# Substitutions in a minibinder against a PPOX class F420-dependent oxidoreductase

The site on this actinomycete PPOX class F420-dependent oxidoreductase poses a mixed chemical problem. Aromatic and aliphatic side chains lie beside arginines and exposed backbone groups, so a binder has to cover an oily surface while finding partners for the polar atoms it buries. The starting point is a helical minibinder of 82 residues.

Target sequence: MADKKMNVADAQYISFTSFRQDGSAASTPVWVVPFRSGYAFTSDDTSFKVKRIAKNPRARIAPSTFRGVVAEGAEVLEGTAELLRGDDFKAVEKLIKRKYWLGWYLAIVPSQFFARFKMESAPGSVAILVVPDRGE

Starting binder sequence: GADEVAEEAMAKVKEYAGDDDLVLESVMDLINKEAKDPKTAAEIVERLLAKDEKRKLLSKANRKFFEELKGILQKPAEAEAQ

Predicted structure:
Amino acid sequence: MADKKMNVADAQYISFTSFRQDGSAASTPVWVVPFRSGYAFTSDDTSFKVKRIAKNPRARIAPSTFRGVVAEGAEVLEGTAELLRGDDFKAVEKLIKRKYWLGWYLAIVPSQFFARFKMESAPGSVAILVVPDRGE
Amino acid sequence: GADEVAEEAMAKVKEYAGDDDLVLESVMDLINKEAKDPKTAAEIVERLLAKDEKRKLLSKANRKFFEELKGILQKPAEAEAQ
């Protein structure tokens, strides 16, 4: 029964894609938790992905490695990103800390060996919720 | 225990030998799942490194990564107390 899934629901990390004004994509690996009817992670309120979502909420997510490599054949979900603040942010932050306690612990260490655990999953001030499109 | 988790980690190191990133990701995910605090994680890493001294399956880069990780995990209370 080892149903090796390349599904967002089972992913340890996802590639989160947001779009610039000219339509070009910007992708980054992030930690992720299920939240409500979608998937959420925390971010710095001043990050470029937050700025892009504020202008264009279109988003795409796919399972990835912690370096952002998406395997051929992996599930790709198109959806809409929403910024969550206050209690909703705190709820997402709590789930992220639980799922990724080791990475969270390492996020406070100034070490080049651990930098990638810090950049996209370090404590932030906002959460991003991606709600996949319902499709057809 | 910690020794059993370290042995499982060494099995992943052997299975994914030659792919430093896959080794690193697999072992880190295992430690995150099996340890509940930095002290337990440090013990697992210590046992992993001891096993590798005889088996020599970790790349030089990954051995250095886990040595740095062990050091960080062994100092969390002192760092927070500062």
């Amino acid at each position: 029964m080892a149903d090796k899934k390349m599904n967002v629901a089972d992913a340890q990390y996802i590639s989160f894609t947001s779009f610039r004004q000219d339509g070009s994509a910007a992708s980054t690996p992030v930690w992720v938790v299920p939240f409500r009817s979608g998937y959420a992670f925390t971010s710095d309120d001043t990050s470029f992905k937050v700025k892009r979502i504020a202008k264009n909420p279109r988003a795409r997510i796919a399972p990835s490695t912690f370096r952002g490599v998406v395997a051929e054949g992996a599930e790709v979900l198109e959806g809409t990103a929403e910024l969550l603040r206050g209690d909703d942010f705190k709820a997402v932050e709590k789930l992220i800390k639980r799922k990724y306690w080791l990475g969270w612990y390492l996020a406070i260490v100034p070490s080049q060996f651990f930098a990638r655990f810090k950049m996209e999953s370090a404590p932030g001030s906002v959460a991003i919720l991606v709600v996949p499109d319902r499709g057809e | 225990g910690a020794d059993e988790v370290a042995e499982e980690a060494m099995a992943k190191v052997k299975e994914y030998a030659g792919d430093d990133d896959l080794v690193l990701e697999s072992v880190m995910d295992l430690i995150n799942k099996e340890a509940k605090d930095p002290k337990t994680a440090a013990e697992i890493v210590e046992r992993l490194l001891a096993k590798d001294e005889k088996r020599k399956l970790l790349s030089k880069a990954n051995r250095k990564f886990f040595e740095e990780l062990k050091g960080i995990l062994q100092k969390p209370a002192e760092a927070e107390a500062q």

All structures and binding effects described here are computed predictions, not measurements. Each variant is made from the current lead, the best design so far, and compared with it. Substitutions are always in the binder.

## 1. D21E

Asp21, in the binder's second helix, lies against target Arg67 and forms a salt bridge with it. With D21E, predicted binding is about the same, and the starting design remains the current lead. The longer glutamate pairs with both Arg67 and Arg116 of the target but gives up the packing on Arg67, which may offset the extra bridge.

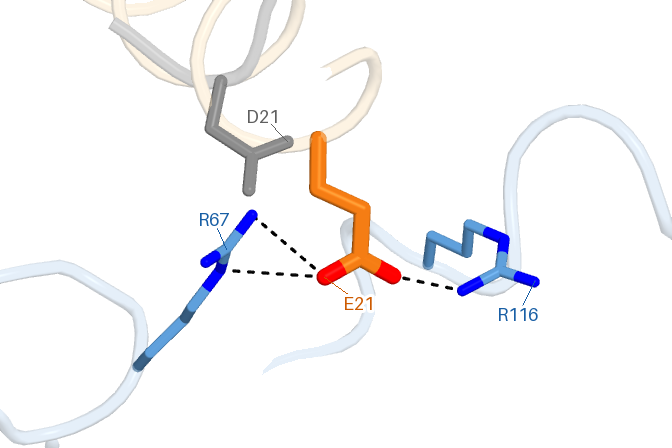
D21E near target Arg67 and Arg116, with the old side chain in gray, the new one in orange and target residues in blue. Each close-up shows one of several predicted models, with close polar atoms joined by dashes; the text follows the consensus of the predictions, so the two can differ.

## 2. A41M

Ala41, in the third helix, rests its methyl group on target Trp101. A41M is predicted to impair binding severely and is dropped. No reliable bound arrangement emerges, so the methionine's contacts are unknown. It probably needs more room than the indole ring leaves.

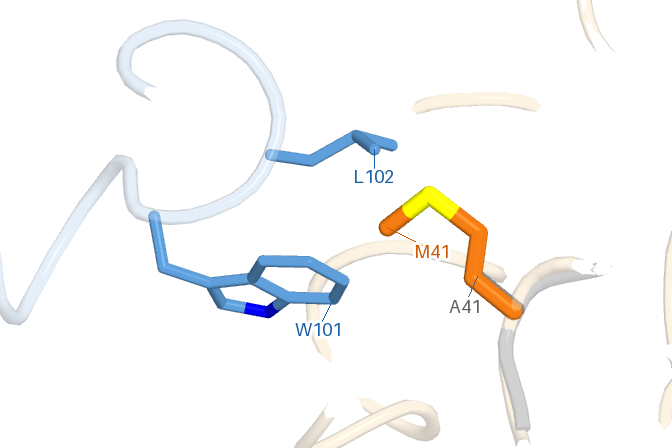
A41M overlaid on the current lead's pose, beside target Trp101 and Leu102.

## 3. M28I

Met28, in the second helix, contacts target Leu102 and Phe117. M28I leaves predicted affinity essentially unchanged and is not kept. Isoleucine holds both contacts and adds target Leu106, while binder Asn32 gains a hydrogen bond to Trp101. This nonpolar patch seems to accept either shape.

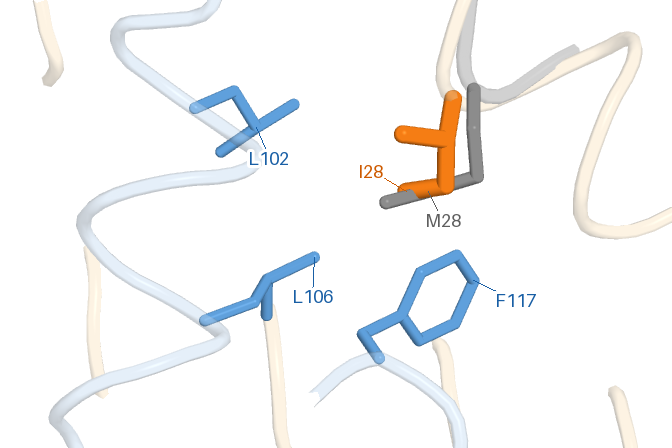
M28I among target Leu102, Leu106 and Phe117.

## 4. D37I

Asp37, in the loop before the third helix, only grazes target Trp101. D37I is expected to reduce affinity sharply and is discarded. The complex cannot be modelled with confidence, and so slight an original contact does not explain why. An aspartate here could cap the start of the helix, which isoleucine cannot do.

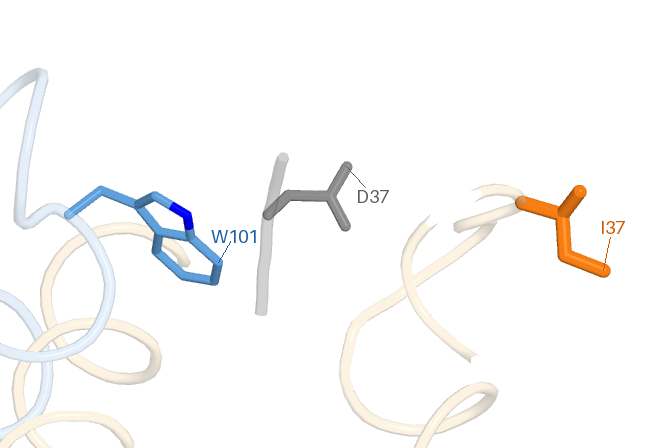
D37I superimposed on the current lead's pose, near target Trp101.

## 5. E68Q and P76A

Both positions are in the fourth helix, where Glu68 lies against target Phe113 and Phe114, and Pro76 against target Tyr105. Together, E68Q and P76A are predicted to improve binding, and this variant becomes the current lead.

The new residues keep the same partners, while binder Glu25 loses contact with target Thr65 and binder Leu73 with Tyr105. A neutral amide may sit more comfortably than a carboxylate beside aromatic rings, and alanine suits a helix better than proline. Either could account for the gain.

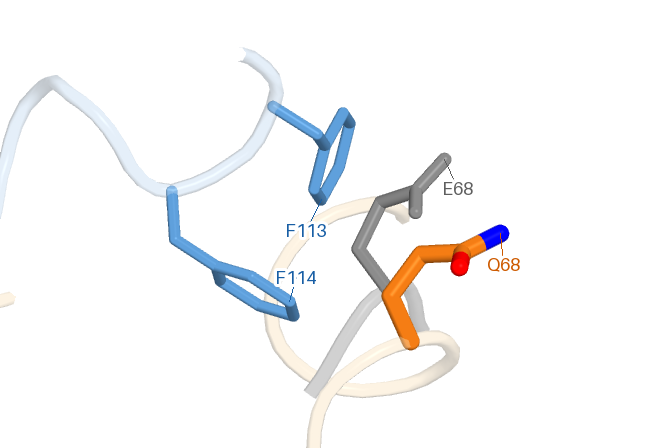
E68Q against target Phe113 and Phe114.

## 6. L24T

Leu24, in the second helix, makes only glancing contact with target Arg116 and Phe117. The L24T variant is predicted to bind more weakly and is set aside. Threonine is just as peripheral. Elsewhere, binder Ile72 gains contact with target Tyr105, and binder Asp29 stops packing on Tyr13. A small, polar, beta-branched residue may support the helix less well than leucine.

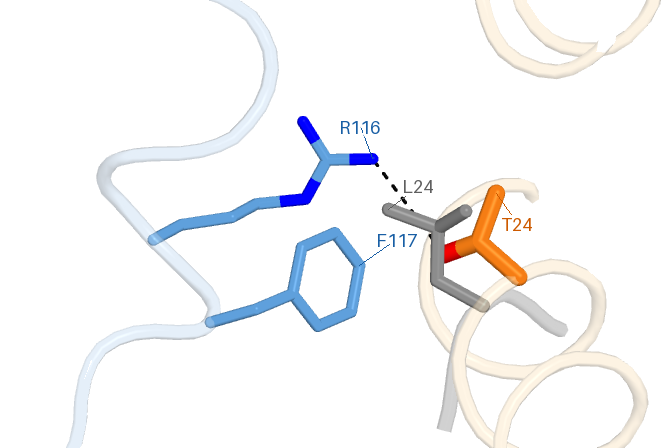
L24T near target Arg116 and Phe117.

## 7. L73F and A76S

In the current lead, Leu73 touches target Leu102 and Ala76 touches target Tyr105. With L73F and A76S, predicted binding is much weaker, so neither is retained.

Phe73 reaches both Leu102 and Tyr105, and Ser76 and the backbone of binder Ile72 hydrogen-bond to the tyrosine. However, binder Pro38 and Glu80 lose their interactions with it. The pair may force a less favorable arrangement around Tyr105, though the two effects cannot be separated.

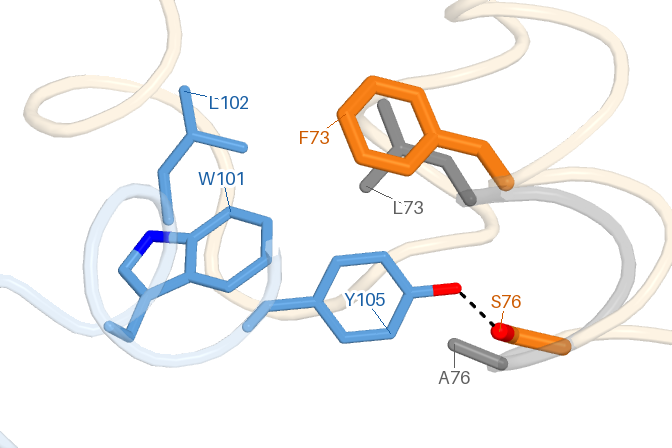
L73F and A76S beside target Trp101, Leu102 and Tyr105.

## 8. F65I

Phe65, in the fourth helix, nestles among target Phe113, Phe114 and Phe117. F65I is predicted to impair binding greatly and is not carried forward. Isoleucine loses all three rings and merely brushes target Arg116. A new salt bridge from binder Asp19 to target Arg67 apparently cannot replace the aromatic packing.

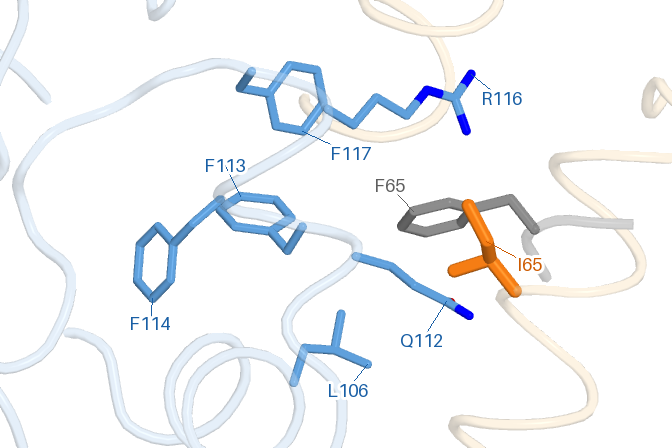
F65I with target Phe113, Phe114, Arg116 and Phe117.

## 9. K12D

Lys12, in the first helix, has no persistent target contact in the current lead. K12D is expected to reduce affinity, and the lysine stays. Aspartate has no lasting partner either, and binder Leu73 picks up target Trp101, so the contacts offer no clear explanation. Charge reversal or aspartate's poor helix propensity may be responsible.

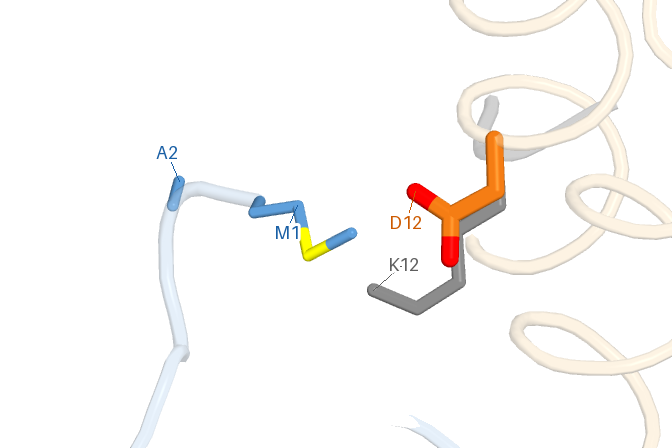
K12D near target Met1 and Ala2.

## 10. E8D and P38S

Glu8, in the first helix, has no regular target partner, whereas Pro38, in the third, leans on target Trp101 and Tyr105. Combining E8D and P38S gives weaker predicted binding, and both are dropped. Ser38 barely reaches Trp101, although binder Ile72 gains contact with Tyr105. Losing proline's nonpolar ring is a plausible cause, but Asp8, still without a partner, could also weaken its helix.

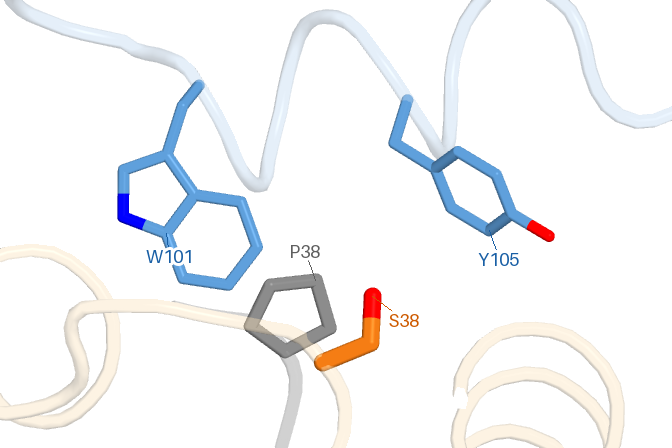
P38S beside target Trp101 and Tyr105.

## 11. D29E

Asp29, in the second helix, sits against target Tyr13 and hydrogen-bonds to it. D29E is predicted to impair binding and is not adopted. Glutamate instead forms a salt bridge with target Lys5 and contacts Gln12, while binder Glu25 packs on Tyr13. The extra methylene seems to carry the carboxylate away from a more useful hydrogen bond.

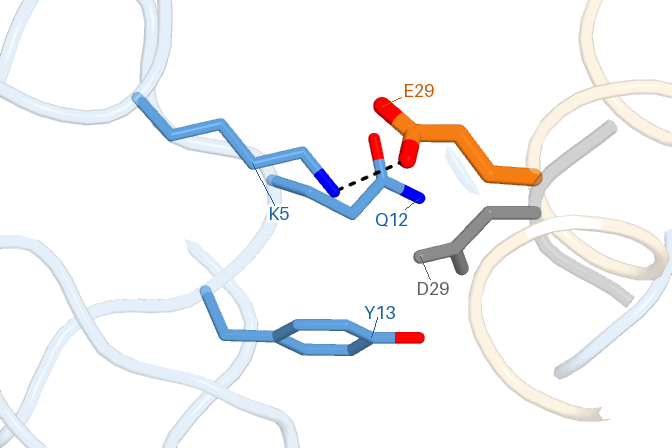
D29E among target Lys5, Gln12 and Tyr13.

## 12. D29T

D29T replaces the same Tyr13-bonded aspartate with a short, neutral residue. Predicted binding is weaker, and Asp29 remains. Threonine contacts only target Gln12, and binder Glu80 loses its hydrogen bond to Tyr105. Both replacements at this position give up the bond to Tyr13, suggesting that its geometry matters more than charge or size alone.

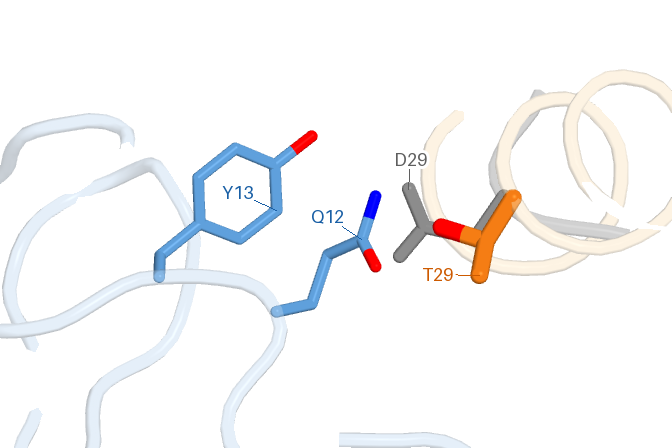
D29T beside target Gln12 and Tyr13.

## 13. F65V

F65V puts valine in place of the ring that meets target Phe113, Phe114 and Phe117. This variant is predicted to bind more weakly and is set aside.

Valine keeps Phe113 and Phe114 but loses Phe117. Binder Met28 shifts from target Leu102 to Phe114, while binder Asp29 and Lys64 lose packing on Tyr13 and Phe113, respectively. Neither branched residue appears to fill the space as phenylalanine does, although size cannot explain why valine costs less than isoleucine.

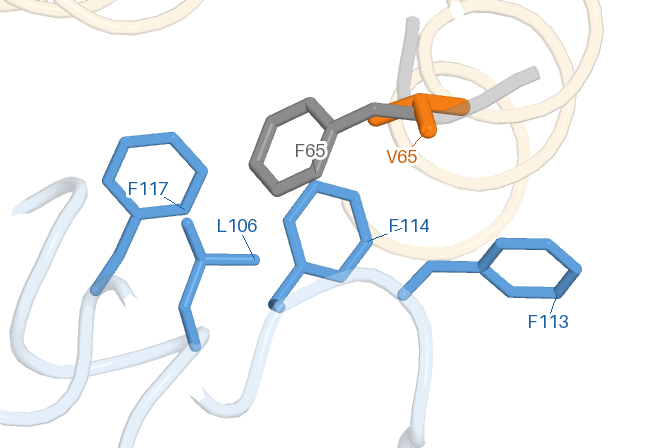
F65V among target Leu106, Phe113, Phe114 and Phe117.

## 14. N32V

Asn32, in the second helix, hydrogen-bonds to the backbone of target Lys99, Trp101 and Leu102. It also packs on Leu102, and its own backbone bonds to Trp101. N32V is expected to reduce affinity drastically and is discarded. No dependable pose is found. Valine has no amide, so it would presumably leave those target backbone groups without partners.

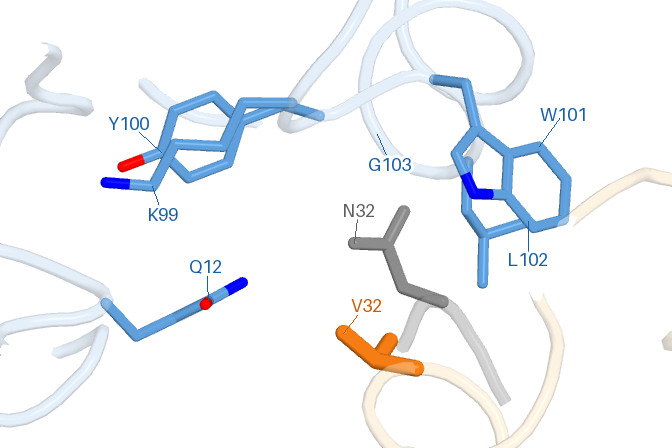
N32V placed on the current lead's pose, beside target Lys99, Trp101 and Leu102.

## 15. V45A

Val45, in the third helix, makes no sustained contact with the target. V45A is predicted to improve binding and joins E68Q and P76A in the current lead.

Alanine makes no direct contact either. Binder Leu24 now packs on target Arg116, and binder Glu25 on Tyr13 and Thr65, while binder Pro38 and Glu80 release Tyr105. The smaller, helix-favoring residue may let the bundle settle differently against the site.

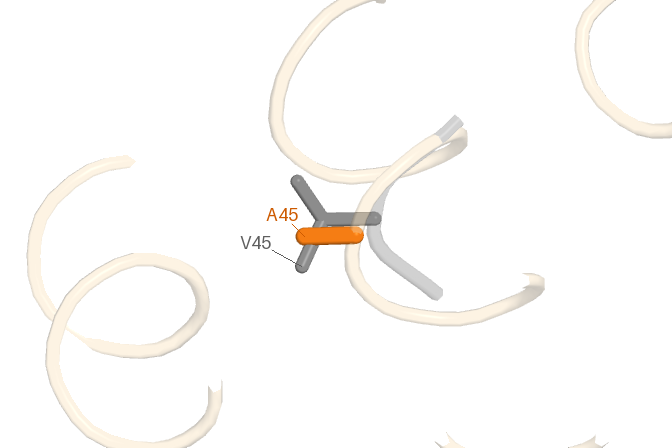
V45A, with no target residue close enough to be drawn.

## 16. A17E

Ala17, in the loop after the first helix, has no steady target partner. A17E is expected to enhance affinity and is added to the current lead. Glutamate gains no lasting contact, and the others are unchanged, so they do not explain the result. Longer-range attraction to the target's arginines is one possibility.

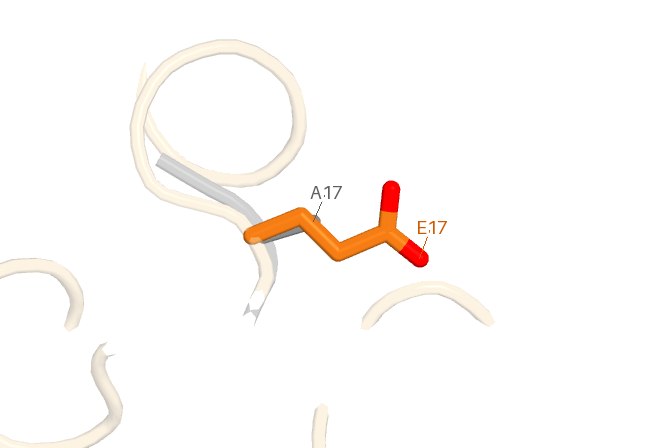
A17E, with no target residue within drawing range.

## 17. I31L and N62T

Ile31, in the second helix, contacts target Leu102, and Asn62, in the fourth, hydrogen-bonds to target Arg116. The variant with I31L and N62T is predicted to bind far more weakly and is dropped.

Leu31 still meets Leu102, but Thr62 has no stable partner. Binder Phe65 gains target Phe113, and binder Asp29 loses Gln12. The missing bond to Arg116 is a likely contributor, though leucine's different shape could matter too.

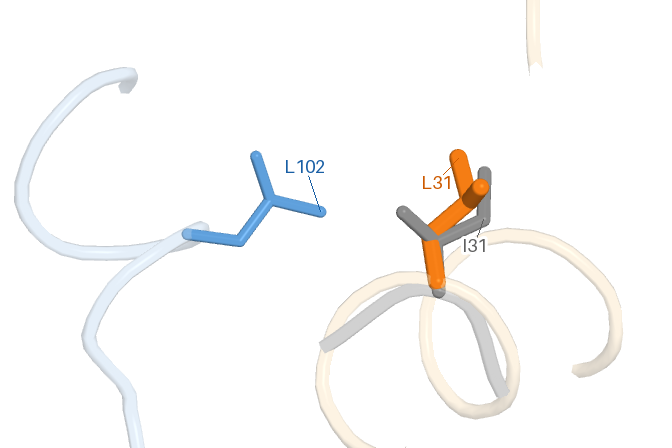
I31L against target Leu102.

## 18. E25Q and A76K

Glu25 packs on target Tyr13, Thr65 and Phe66 and hydrogen-bonds to the Phe66 backbone, while Ala76 touches target Tyr105. E25Q with A76K leaves predicted binding about level, and the current lead stands.

Both new residues preserve these interactions. Binder Asp21, Leu24 and Leu73 gain contacts with target Phe66, Phe117 and Tyr105, respectively, and binder Pro38 loses Trp101. Position 25 may need a hydrogen-bonding group more than a charge, unless the two substitutions offset each other.

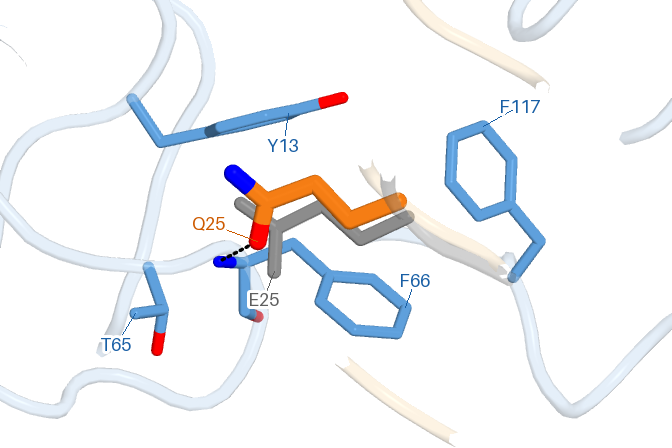
E25Q with target Tyr13, Thr65, Phe66 and Phe117.

## 19. N32I

N32I places a larger hydrophobic residue where asparagine bonds to the backbone of target Lys99, Trp101 and Leu102. Predicted binding is far weaker, and Asn32 is retained. As with valine, no trustworthy complex is obtained. Extra nonpolar surface seems unable to stand in for the amide's hydrogen bonds.

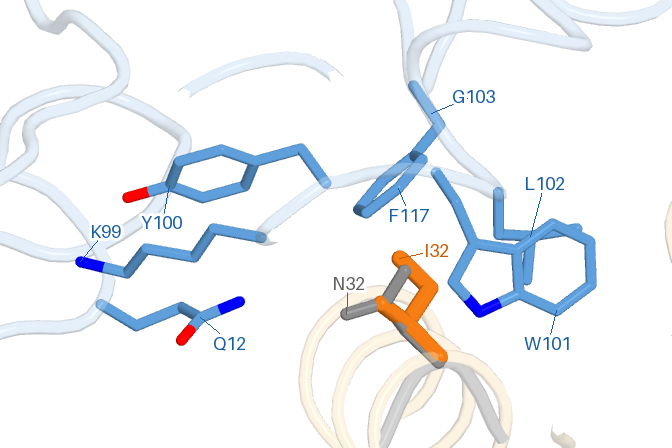
N32I overlaid on the current lead's pose, near target Lys99, Trp101 and Leu102.

## The final design and what the site favors

The best design is variant 16, which carries A17E, V45A, E68Q and P76A. It is predicted to bind far more tightly than the starting design, and its interface is modelled with confidence.

Final binder sequence: GADEVAEEAMAKVKEYEGDDDLVLESVMDLINKEAKDPKTAAEIAERLLAKDEKRKLLSKANRKFFEQLKGILQKAAEAEAQ

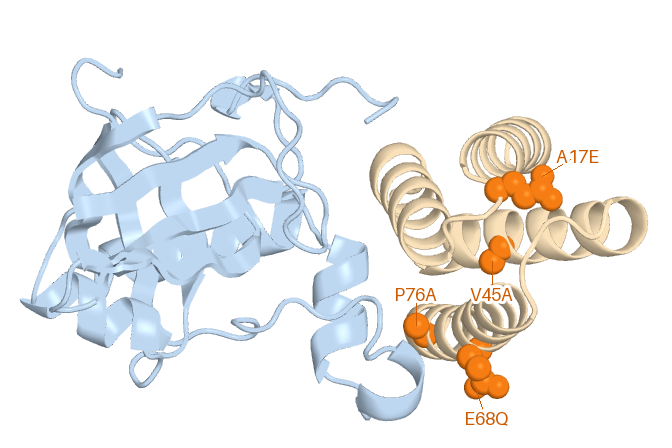
The final complex, with the target in pale blue, the binder in pale orange and side chains that differ from the start as orange spheres.

The predictions favor a binder that combines nonpolar packing with precisely placed polar groups. Position 32 calls for an amide facing the backbone of target Lys99, Trp101 and Leu102, and position 29 for an aspartate that reaches target Tyr13. At position 65, phenylalanine suits the target's cluster of phenylalanines. Binder Met28, Ile31, Leu69, Ile72 and Leu73 cover the hydrophobic surface from target Leu102 to Phe117, with isoleucine also tolerated at 28. Beside target Trp101, the predictions favor a small residue at 41 and keeping Asp37.

Around the rim, either acid serves at 21 opposite target Arg67, Glu25 bonds to the target Phe66 backbone, and Leu24 is preferred to threonine. Pro38 and Asn62 look worth preserving, and Gln68 with Ala76 is favored, although that evidence comes from paired substitutions. Away from direct contact, the predictions favor Glu17 and Ala45, and lysine over aspartate at 12, where the final model shows a salt bridge to target Asp3.

The changes to avoid are branched hydrophobic residues at 32, 37 or 65, a bulky methionine at 41, and losing the Tyr13 hydrogen bond at 29. Added contacts or salt bridges do not by themselves bring stronger predicted binding.